Student: What stands out at this site on the glyoxalase-like domain-containing protein is a loop histidine, held by three consecutive residues of a nanobody.

The target is: MHRSRVSTVLIDVPREQASRSAQFWAGALGVRADSPPGEPQYVTLHGALPGLVTAVQALEEGEARYHLDIETDDVDAEVERLVGLGAVEESSWQGCRTLRVPGGQLVCVIPLHSDPDEFAARATSWP

The starting nanobody is: EVQLVESGGGVVQPGGSLRLSCVASRITNRLYFMAWYRQTPGNQRDWLATINRGDKKSYADSVKGRFTVSRDNAKNTVYLQMNSLRPEDTALYYCRDEIDDYWGQGTLVTVSS

The two are predicted to dock like this:
């Protein structure tokens, strides 16, 4: 038994477009946008989606896309569950277990980072 | 009530070590991006170190090789291990949640003979 939830929405864009894209989304969503220090490739869109981390992420390669992070109290169990549903694990990216799901989208499985009560209120339990 | 609480500050001699702790409570995304800063009187807060949810760590040049940031998710805590302390490291040290914009109250570190 373990639990998981969608915790993060990433707006992935080619590096050369990241600044313009971050400005667009900050304006479009009416939120402040800035990078955590030491993480210039990552622009947080503060409070854009309640209960979720939302950010623009500069890609070194690849086309513009969106991906989701799934937060879990057992990364190995959650990866196994998603593979059982048809996902294929790919190379790790920035320390995250990355899966390609049916349909071709990416999902990153990450360890807990949320307040325990907030996680418990929003997570789904799996056998 | 949302809180970040720093602890572990104190008085040490030059060359000494301290470990600071930052415990987060009731902050939705508290361990996603956490950072340490310090402030001396009359100056802005200076960034020192950041740790992300995947344990990637970044440091300011002034502390690289002497300070190490880490975390313990089970204890909802971020640490700053400070080694080879110098008098110029004397400051009020803060942790900050970079996602939800919370600051701790700070813990004082004094490095003096």
């Amino acid at each position: 038994m373990h639990r998981s939830r969608v915790s993060t929405v990433l707006i992935d864009v080619p590096r050369e477009q990241a600044s313009r894209s971050a400005q667009f989304w900050a304006g479009a969503l009416g939120v402040r946008a800035d990078s955590p220090p030491g993480e210039p490739q990552y622009v947080t869109l503060h409070g854009a989606l309640p209960g979720l981390v939302t950010a623009v992420q500069a890609l070194e390669e690849g086309e513009a896309r969106y991906h989701l992070d799934i937060e879990t109290d057992d990364v190995d169990a959650e990866v196994e569950r998603l593979v059982g549903l048809g996902a294929v694990e790919e190379s790790s990216w920035q320390g995250c277990r990355t899966l390609r799901v049916p349909g071709g989208q990416l999902v990153c499985v990450i360890p807990l980072h949320s307040d325990p009560d907030e996680f418990a209120a929003r997570a789904t339990s799996w056998p | 009530e949302v809180q970040l609480v720093e602890s572990g500050g104190g008085v040490v001699q030059p060359g000494g070590s301290l470990r600071l702790s930052c415990v987060a409570s009731r902050i939705t995304n508290r361990l996603y991006f956490m950072a340490w800063y310090r402030q001396t009187p009359g100056n802005q807060r200076d960034w020192l170190a950041t740790i992300n949810r995947g344990d990637k760590k970044s440091y300011a040049d002034s502390v690289k090789g002497r300070f190490t940031v880490s975390r313990d998710n089970a204890k909802n805590t971020v640490y700053l291990q400070m080694n080879s302390l110098r008098p110029e490291d004397t400051a009020l040290y803060y942790c900050r949640d970079e996602i939800d914009d919370y600051w701790g109250q700070g813990t004082l570190v004094t490095v003096s003979s």

Tutor: That is target H113, met by binder R30, L31 and Y32 in CDR1. Nearby, binder F33, W47 and E98 cover the target loop from P36 to E39. Numbering runs sequentially along each chain, without an antibody scheme. All structures and outcomes here come from computation, not from laboratory measurement.

Student: Binder N52, in CDR2, only grazes target E39. What does N52R do?

Tutor: It is expected to hurt badly. No reliable binding pose emerges, so contacts cannot explain why, though arginine may be too large here.

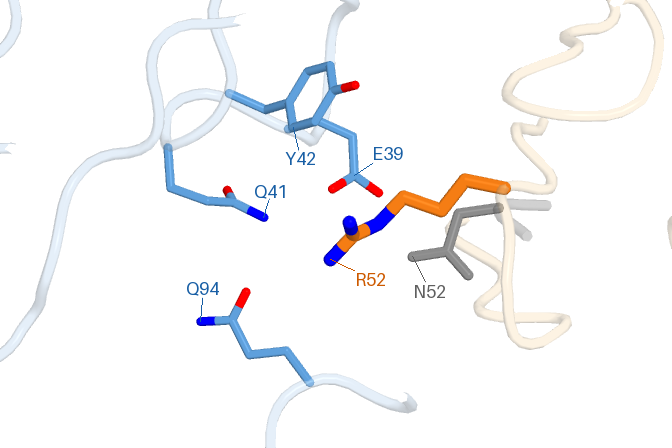
N52R near target E39, Q41, Y42 and Q94, with the old side chain gray, the new one orange and target residues blue. These views use one predicted model apiece and draw its polar contacts as dashes; the discussion ignores those that don't recur across predictions.

Student: Binder F33, in CDR1, rests against target P36, E39 and Y42. What about F33V?

Tutor: That should also hurt severely, and the binder's placement becomes uncertain. Valine probably cannot fill the space the aromatic ring covers.

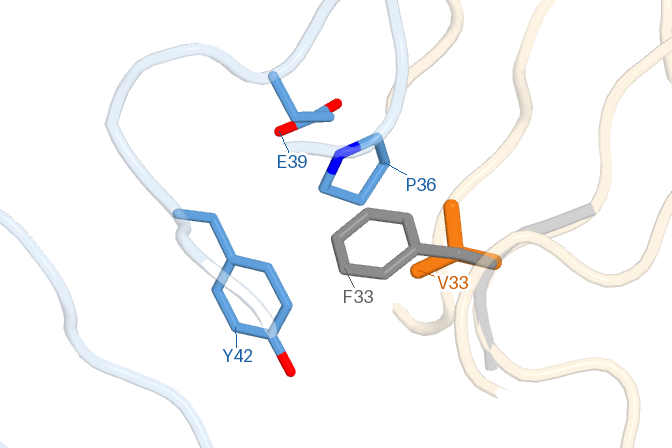
F33V laid onto the earlier pose, with target P36, E39 and Y42.

Student: In CDR3, binder D101 forms a salt bridge with target R32. And D101N?

Tutor: Little change is expected. Asparagine merely brushes target D34 and H46, while binder R53 gains a hydrogen bond to target Y42. The salt bridge alone seems dispensable.

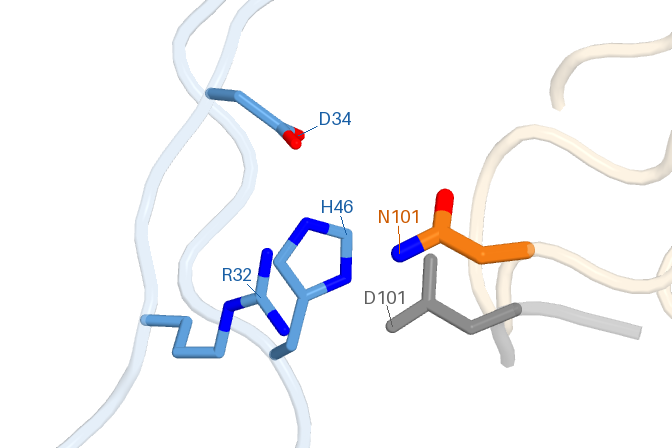
D101N beside target R32, D34 and H46.

Student: Binder L31 lies against target H113, and their backbones share a hydrogen bond. How does L31R fare?

Tutor: It comes out about level. Arginine keeps both contacts and bonds to the backbone of target S114, but binder R30 loses contacts with target H113 and P116, perhaps cancelling the gain.

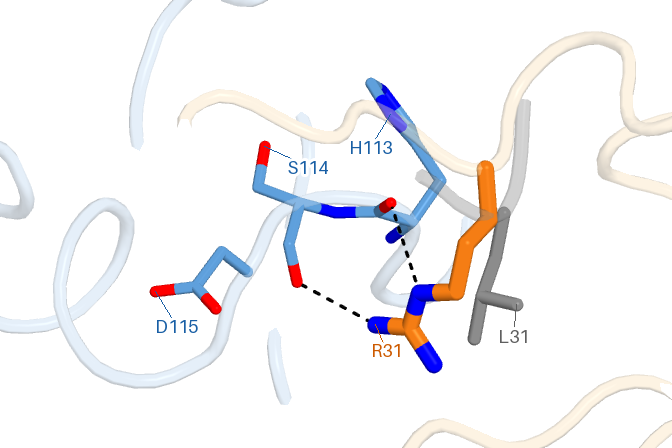
L31R with target H113, S114 and D115.

Student: Suppose F33R and N52R come together, replacing the ring on target P36, E39 and Y42 and the asparagine near E39.

Tutor: The pair is expected to hurt. The binder shifts, with its R33 touching target P36 and bonding to T44, and its R52 forming a salt bridge with target E39. CDR1 loses backbone bonds to target H113 and D115, which the new contacts apparently cannot repay.

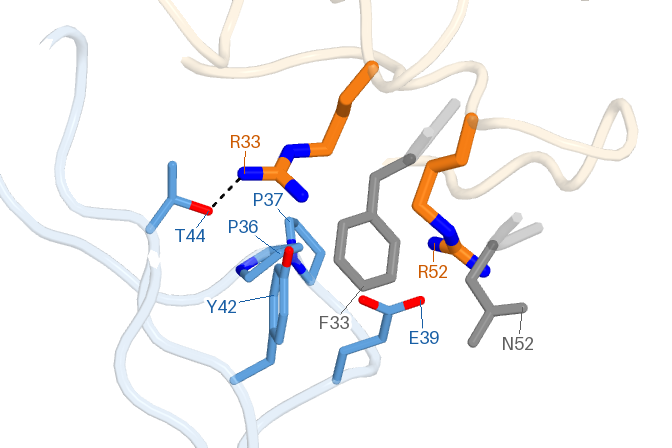
F33R and N52R among target P36, P37, E39, Y42 and T44.

Student: Back at binder D101, the partner of target R32, what does D101E do?

Tutor: This swap is expected to help, and the variant replaces the start as the working design. Glutamate keeps the salt bridge and reaches target H46, despite sitting near the like charge of target D34. Binder N52 also gains a hydrogen bond to target E39. The extra methylene probably lets one side chain serve two partners.

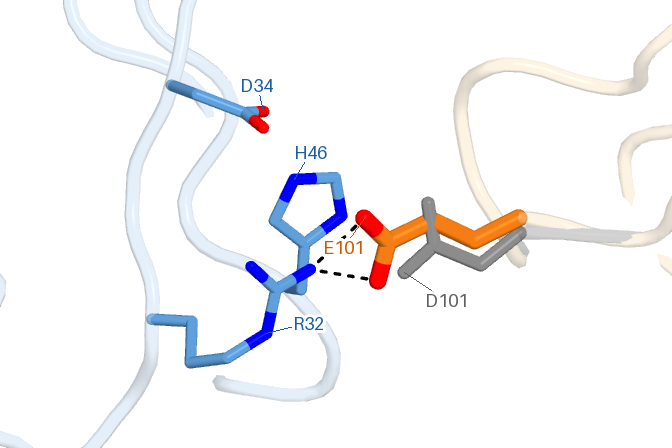
D101E beside target R32, D34 and H46.

Student: With binder N52 now bonded to target E39, how does N52R fare?

Tutor: Again it should hurt greatly, leaving no dependable pose. An opposite charge nearby does not seem enough to accommodate so long a side chain.

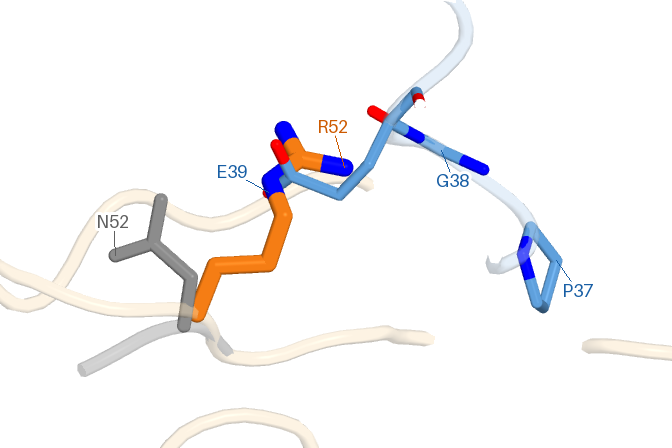
N52R laid onto the earlier pose, with target P37, G38 and E39.

Student: Binder Y32 touches target T8, V53 and H113 and bonds to D69, while binder E101 meets target R32 and H46. What about Y32I with E101G?

Tutor: Expect them to hurt heavily. The complex cannot be modelled with confidence. Stripping two separate contact patches is a plausible cause, but neither swap can be singled out.

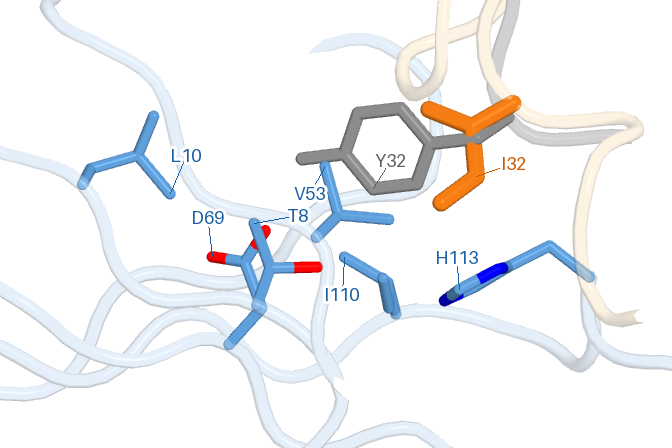
Y32I among target T8, L10, V53, D69, I110 and H113.

Student: Binder E98, in CDR3, sits on target P36 and P37. What happens with E98H?

Tutor: It is expected to help, and joins E101 in the working design. Histidine nestles against target D34, S35, P36, T44 and H46, with a hydrogen bond to T44. A polar ring likely fits this patch better, and it removes a negative charge near target D34.

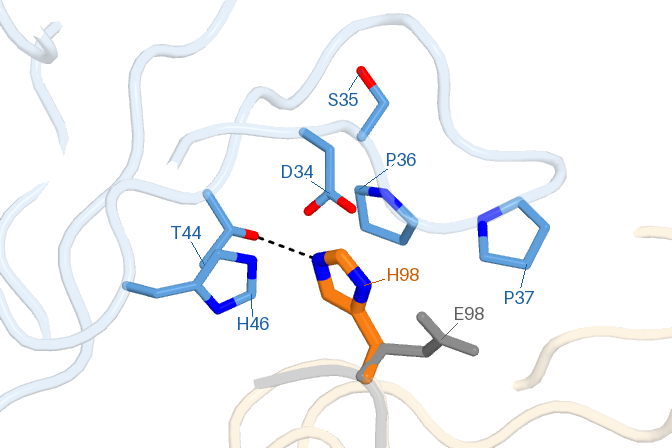
E98H with target D34, S35, P36, P37, T44 and H46.

Student: Binder T28, in CDR1, pairs backbone to backbone with target D115. And T28S?

Tutor: No real difference is predicted. Serine retains that bond and adds one to target E118, perhaps too exposed to water to matter.

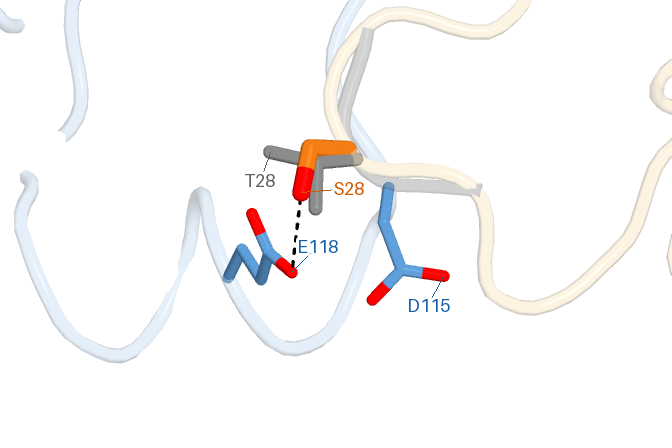
T28S near target D115 and E118.

Student: Binder K56, in CDR2, hardly reaches target E39 and Q94. What does K56R do?

Tutor: It looks neutral. Arginine skims those two along with target Q41 and G95, so the same charge probably remains just as loosely engaged.

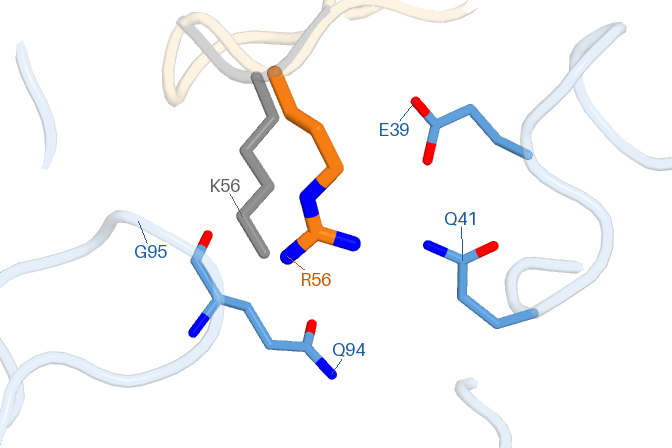
K56R near target E39, Q41, Q94 and G95.

Student: Binder N52 is back to grazing target E39, and binder H98 fills the patch around target T44. How about N52K with H98L?

Tutor: Together they are expected to hurt a great deal. Lysine makes only faint contact with target Q57, and leucine touches just target P36 and P37. Losing histidine's network may contribute, as may another long positive residue at binder position 52.

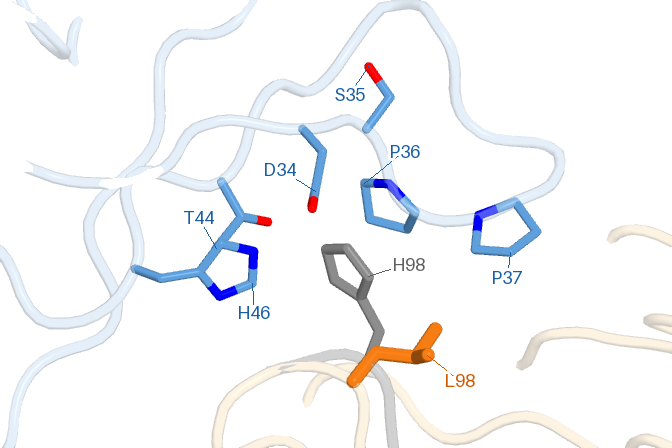
H98L with target D34, S35, P36, P37, T44 and H46.

Student: Binder T50, in CDR2, hydrogen-bonds to the backbone of target P37. What of T50P?

Tutor: The prediction scarcely moves. Proline leans on that same residue, and binder N52 regains its bond to target E39, while a few other contacts lapse. It seems an even trade.

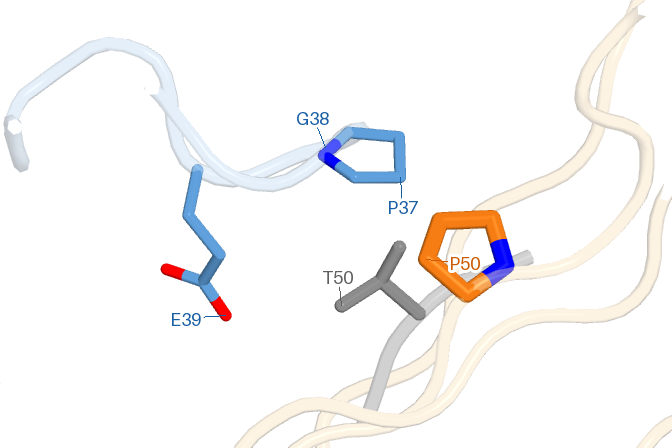
T50P beside target P37, G38 and E39.

Student: Take H98T with E101L, replacing the ring bonded to target T44 and the acid paired with target R32.

Tutor: That variant is expected to hurt. Threonine touches only target P37, and leucine lies against target R32 and H46 without a salt bridge. Either loss could be responsible.

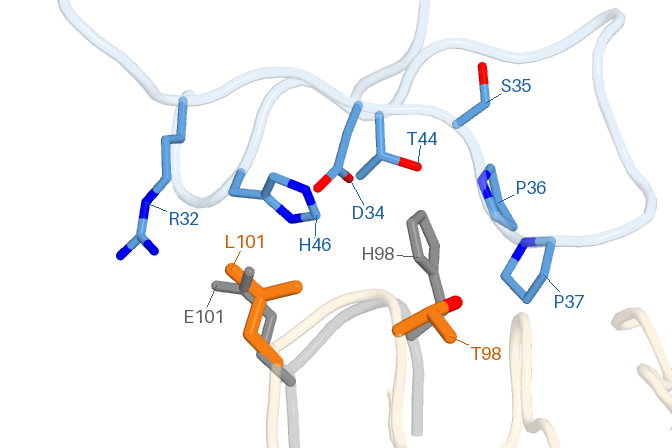
H98T and E101L with target R32, D34, S35, P36, P37, T44 and H46.

Student: Binder R30 runs along target H113 to P116, with a salt bridge to D115. Binder G54, in CDR2, is barely within reach of target Q94 and G95. What do R30G and G54L do together?

Tutor: They are expected to help, and both enter the working design. Glycine gives up most of arginine's contacts, while leucine settles on target C96 and I110. Binder N29 and R53 gain contacts with target H113, and binder Y32 loses its bond to target D69. New hydrophobic burial may be the reason, or a more flexible CDR1, but neither swap appears alone.

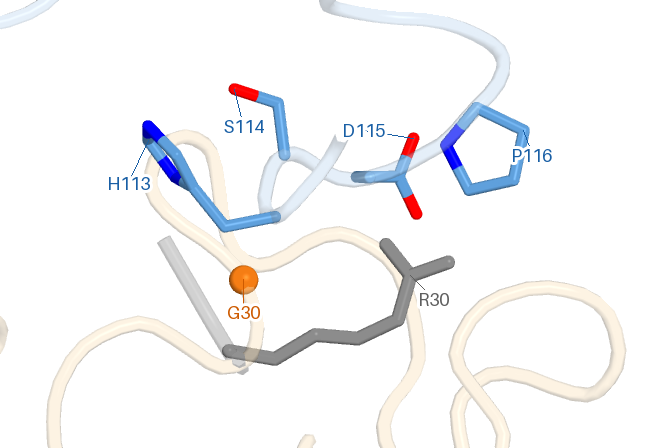
R30G alongside target H113, S114, D115 and P116.

Student: Binder T28 now rests on target E118. What about T28I?

Tutor: It should make little difference. Isoleucine keeps that contact and restores the backbone bond to target D115, which needs no particular side chain.

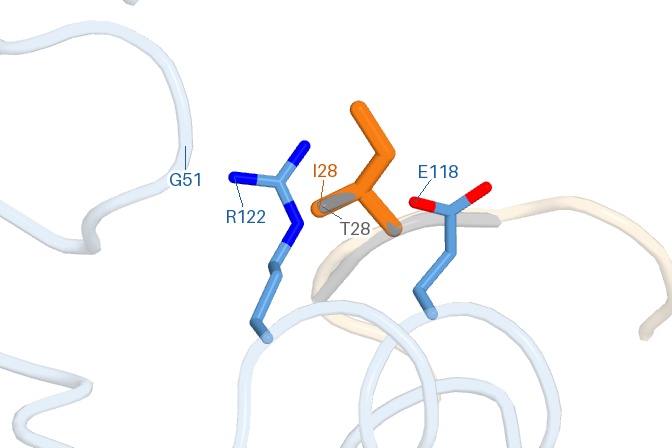
T28I near target G51, E118 and R122.

Student: Binder N29 touches target V53, and its backbone bonds to target H113. And N29L?

Tutor: The expected result is a tie. Leucine preserves both and spreads onto target G51 and L52. The contacts don't show why that extra packing brings no benefit.

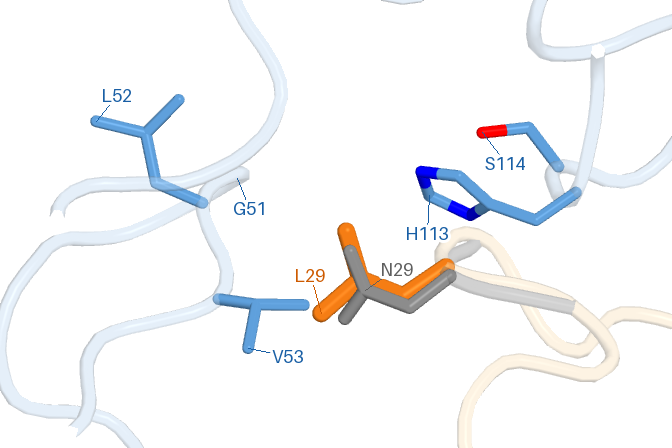
N29L with target G51, L52, V53, H113 and S114.

Student: How does T28S fare in this working design, where the threonine lies on target E118?

Tutor: It is expected neither to help nor to hurt. Serine makes the same contacts with target D115 and E118 as isoleucine, suggesting a tolerant position.

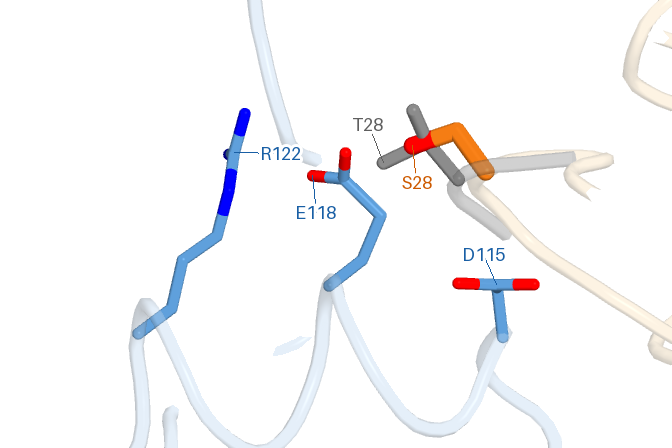
T28S near target D115, E118 and R122.

Student: Binder Y32 bonds to target T8 and touches V53 and H113, and binder H98 still occupies the patch at target T44. What about Y32I with H98D?

Tutor: This combination is expected to hurt sharply. Isoleucine keeps target V53 and H113 but loses T8. Aspartate holds on to target P36 and puts a negative charge beside D34. Repulsion and lost packing probably both matter, though their shares are unknown.

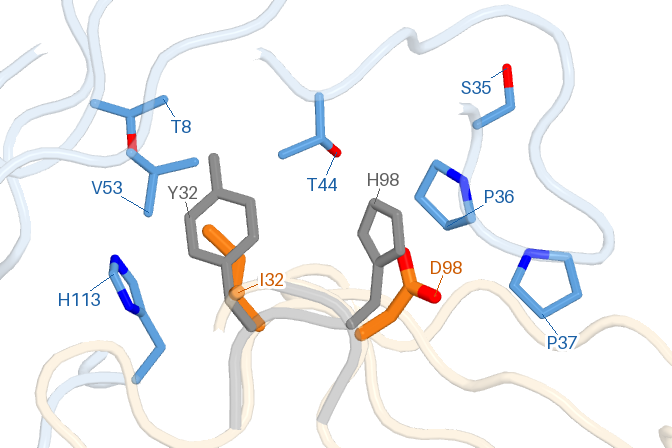
H98D and Y32I with target T8, S35, P36, P37, T44, V53 and H113.

Student: Which design comes out best overall?

Tutor: The one carrying R30G, G54L, E98H and D101E. It is predicted to be far better than the start, with a confidently modelled interface.

Its sequence is: EVQLVESGGGVVQPGGSLRLSCVASRITNGLYFMAWYRQTPGNQRDWLATINRLDKKSYADSVKGRFTVSRDNAKNTVYLQMNSLRPEDTALYYCRDHIDEYWGQGTLVTVSS

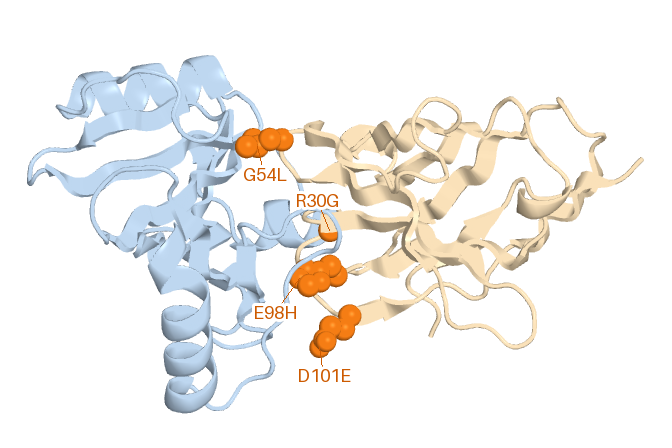
The final complex, with the target pale blue, the binder pale orange and side chains that differ from the start as orange spheres.

Student: So what does this target want from a binder?

Tutor: The predictions favor aromatic rings in CDR1, with binder F33 against target P36, E39 and Y42, and binder Y32 against target T8, V53 and H113. The case for the tyrosine rests on paired swaps only.

In CDR3, they favor histidine at 98, which both packs and hydrogen-bonds around target T44, and glutamate at 101, long enough to meet target R32 and H46 together. In CDR2, they favor a compact asparagine at 52 beside target E39. A hydrophobic leucine at binder position 54, over target C96 and I110, is favored in company with glycine at binder position 30.

Binder positions 28, 29, 31, 50 and 56 tolerate the swaps tried without a clear gain. The predictions argue against replacing the binder's aromatic rings, putting a long positive side chain at its position 52, or bringing an acid at its position 98 close to target D34.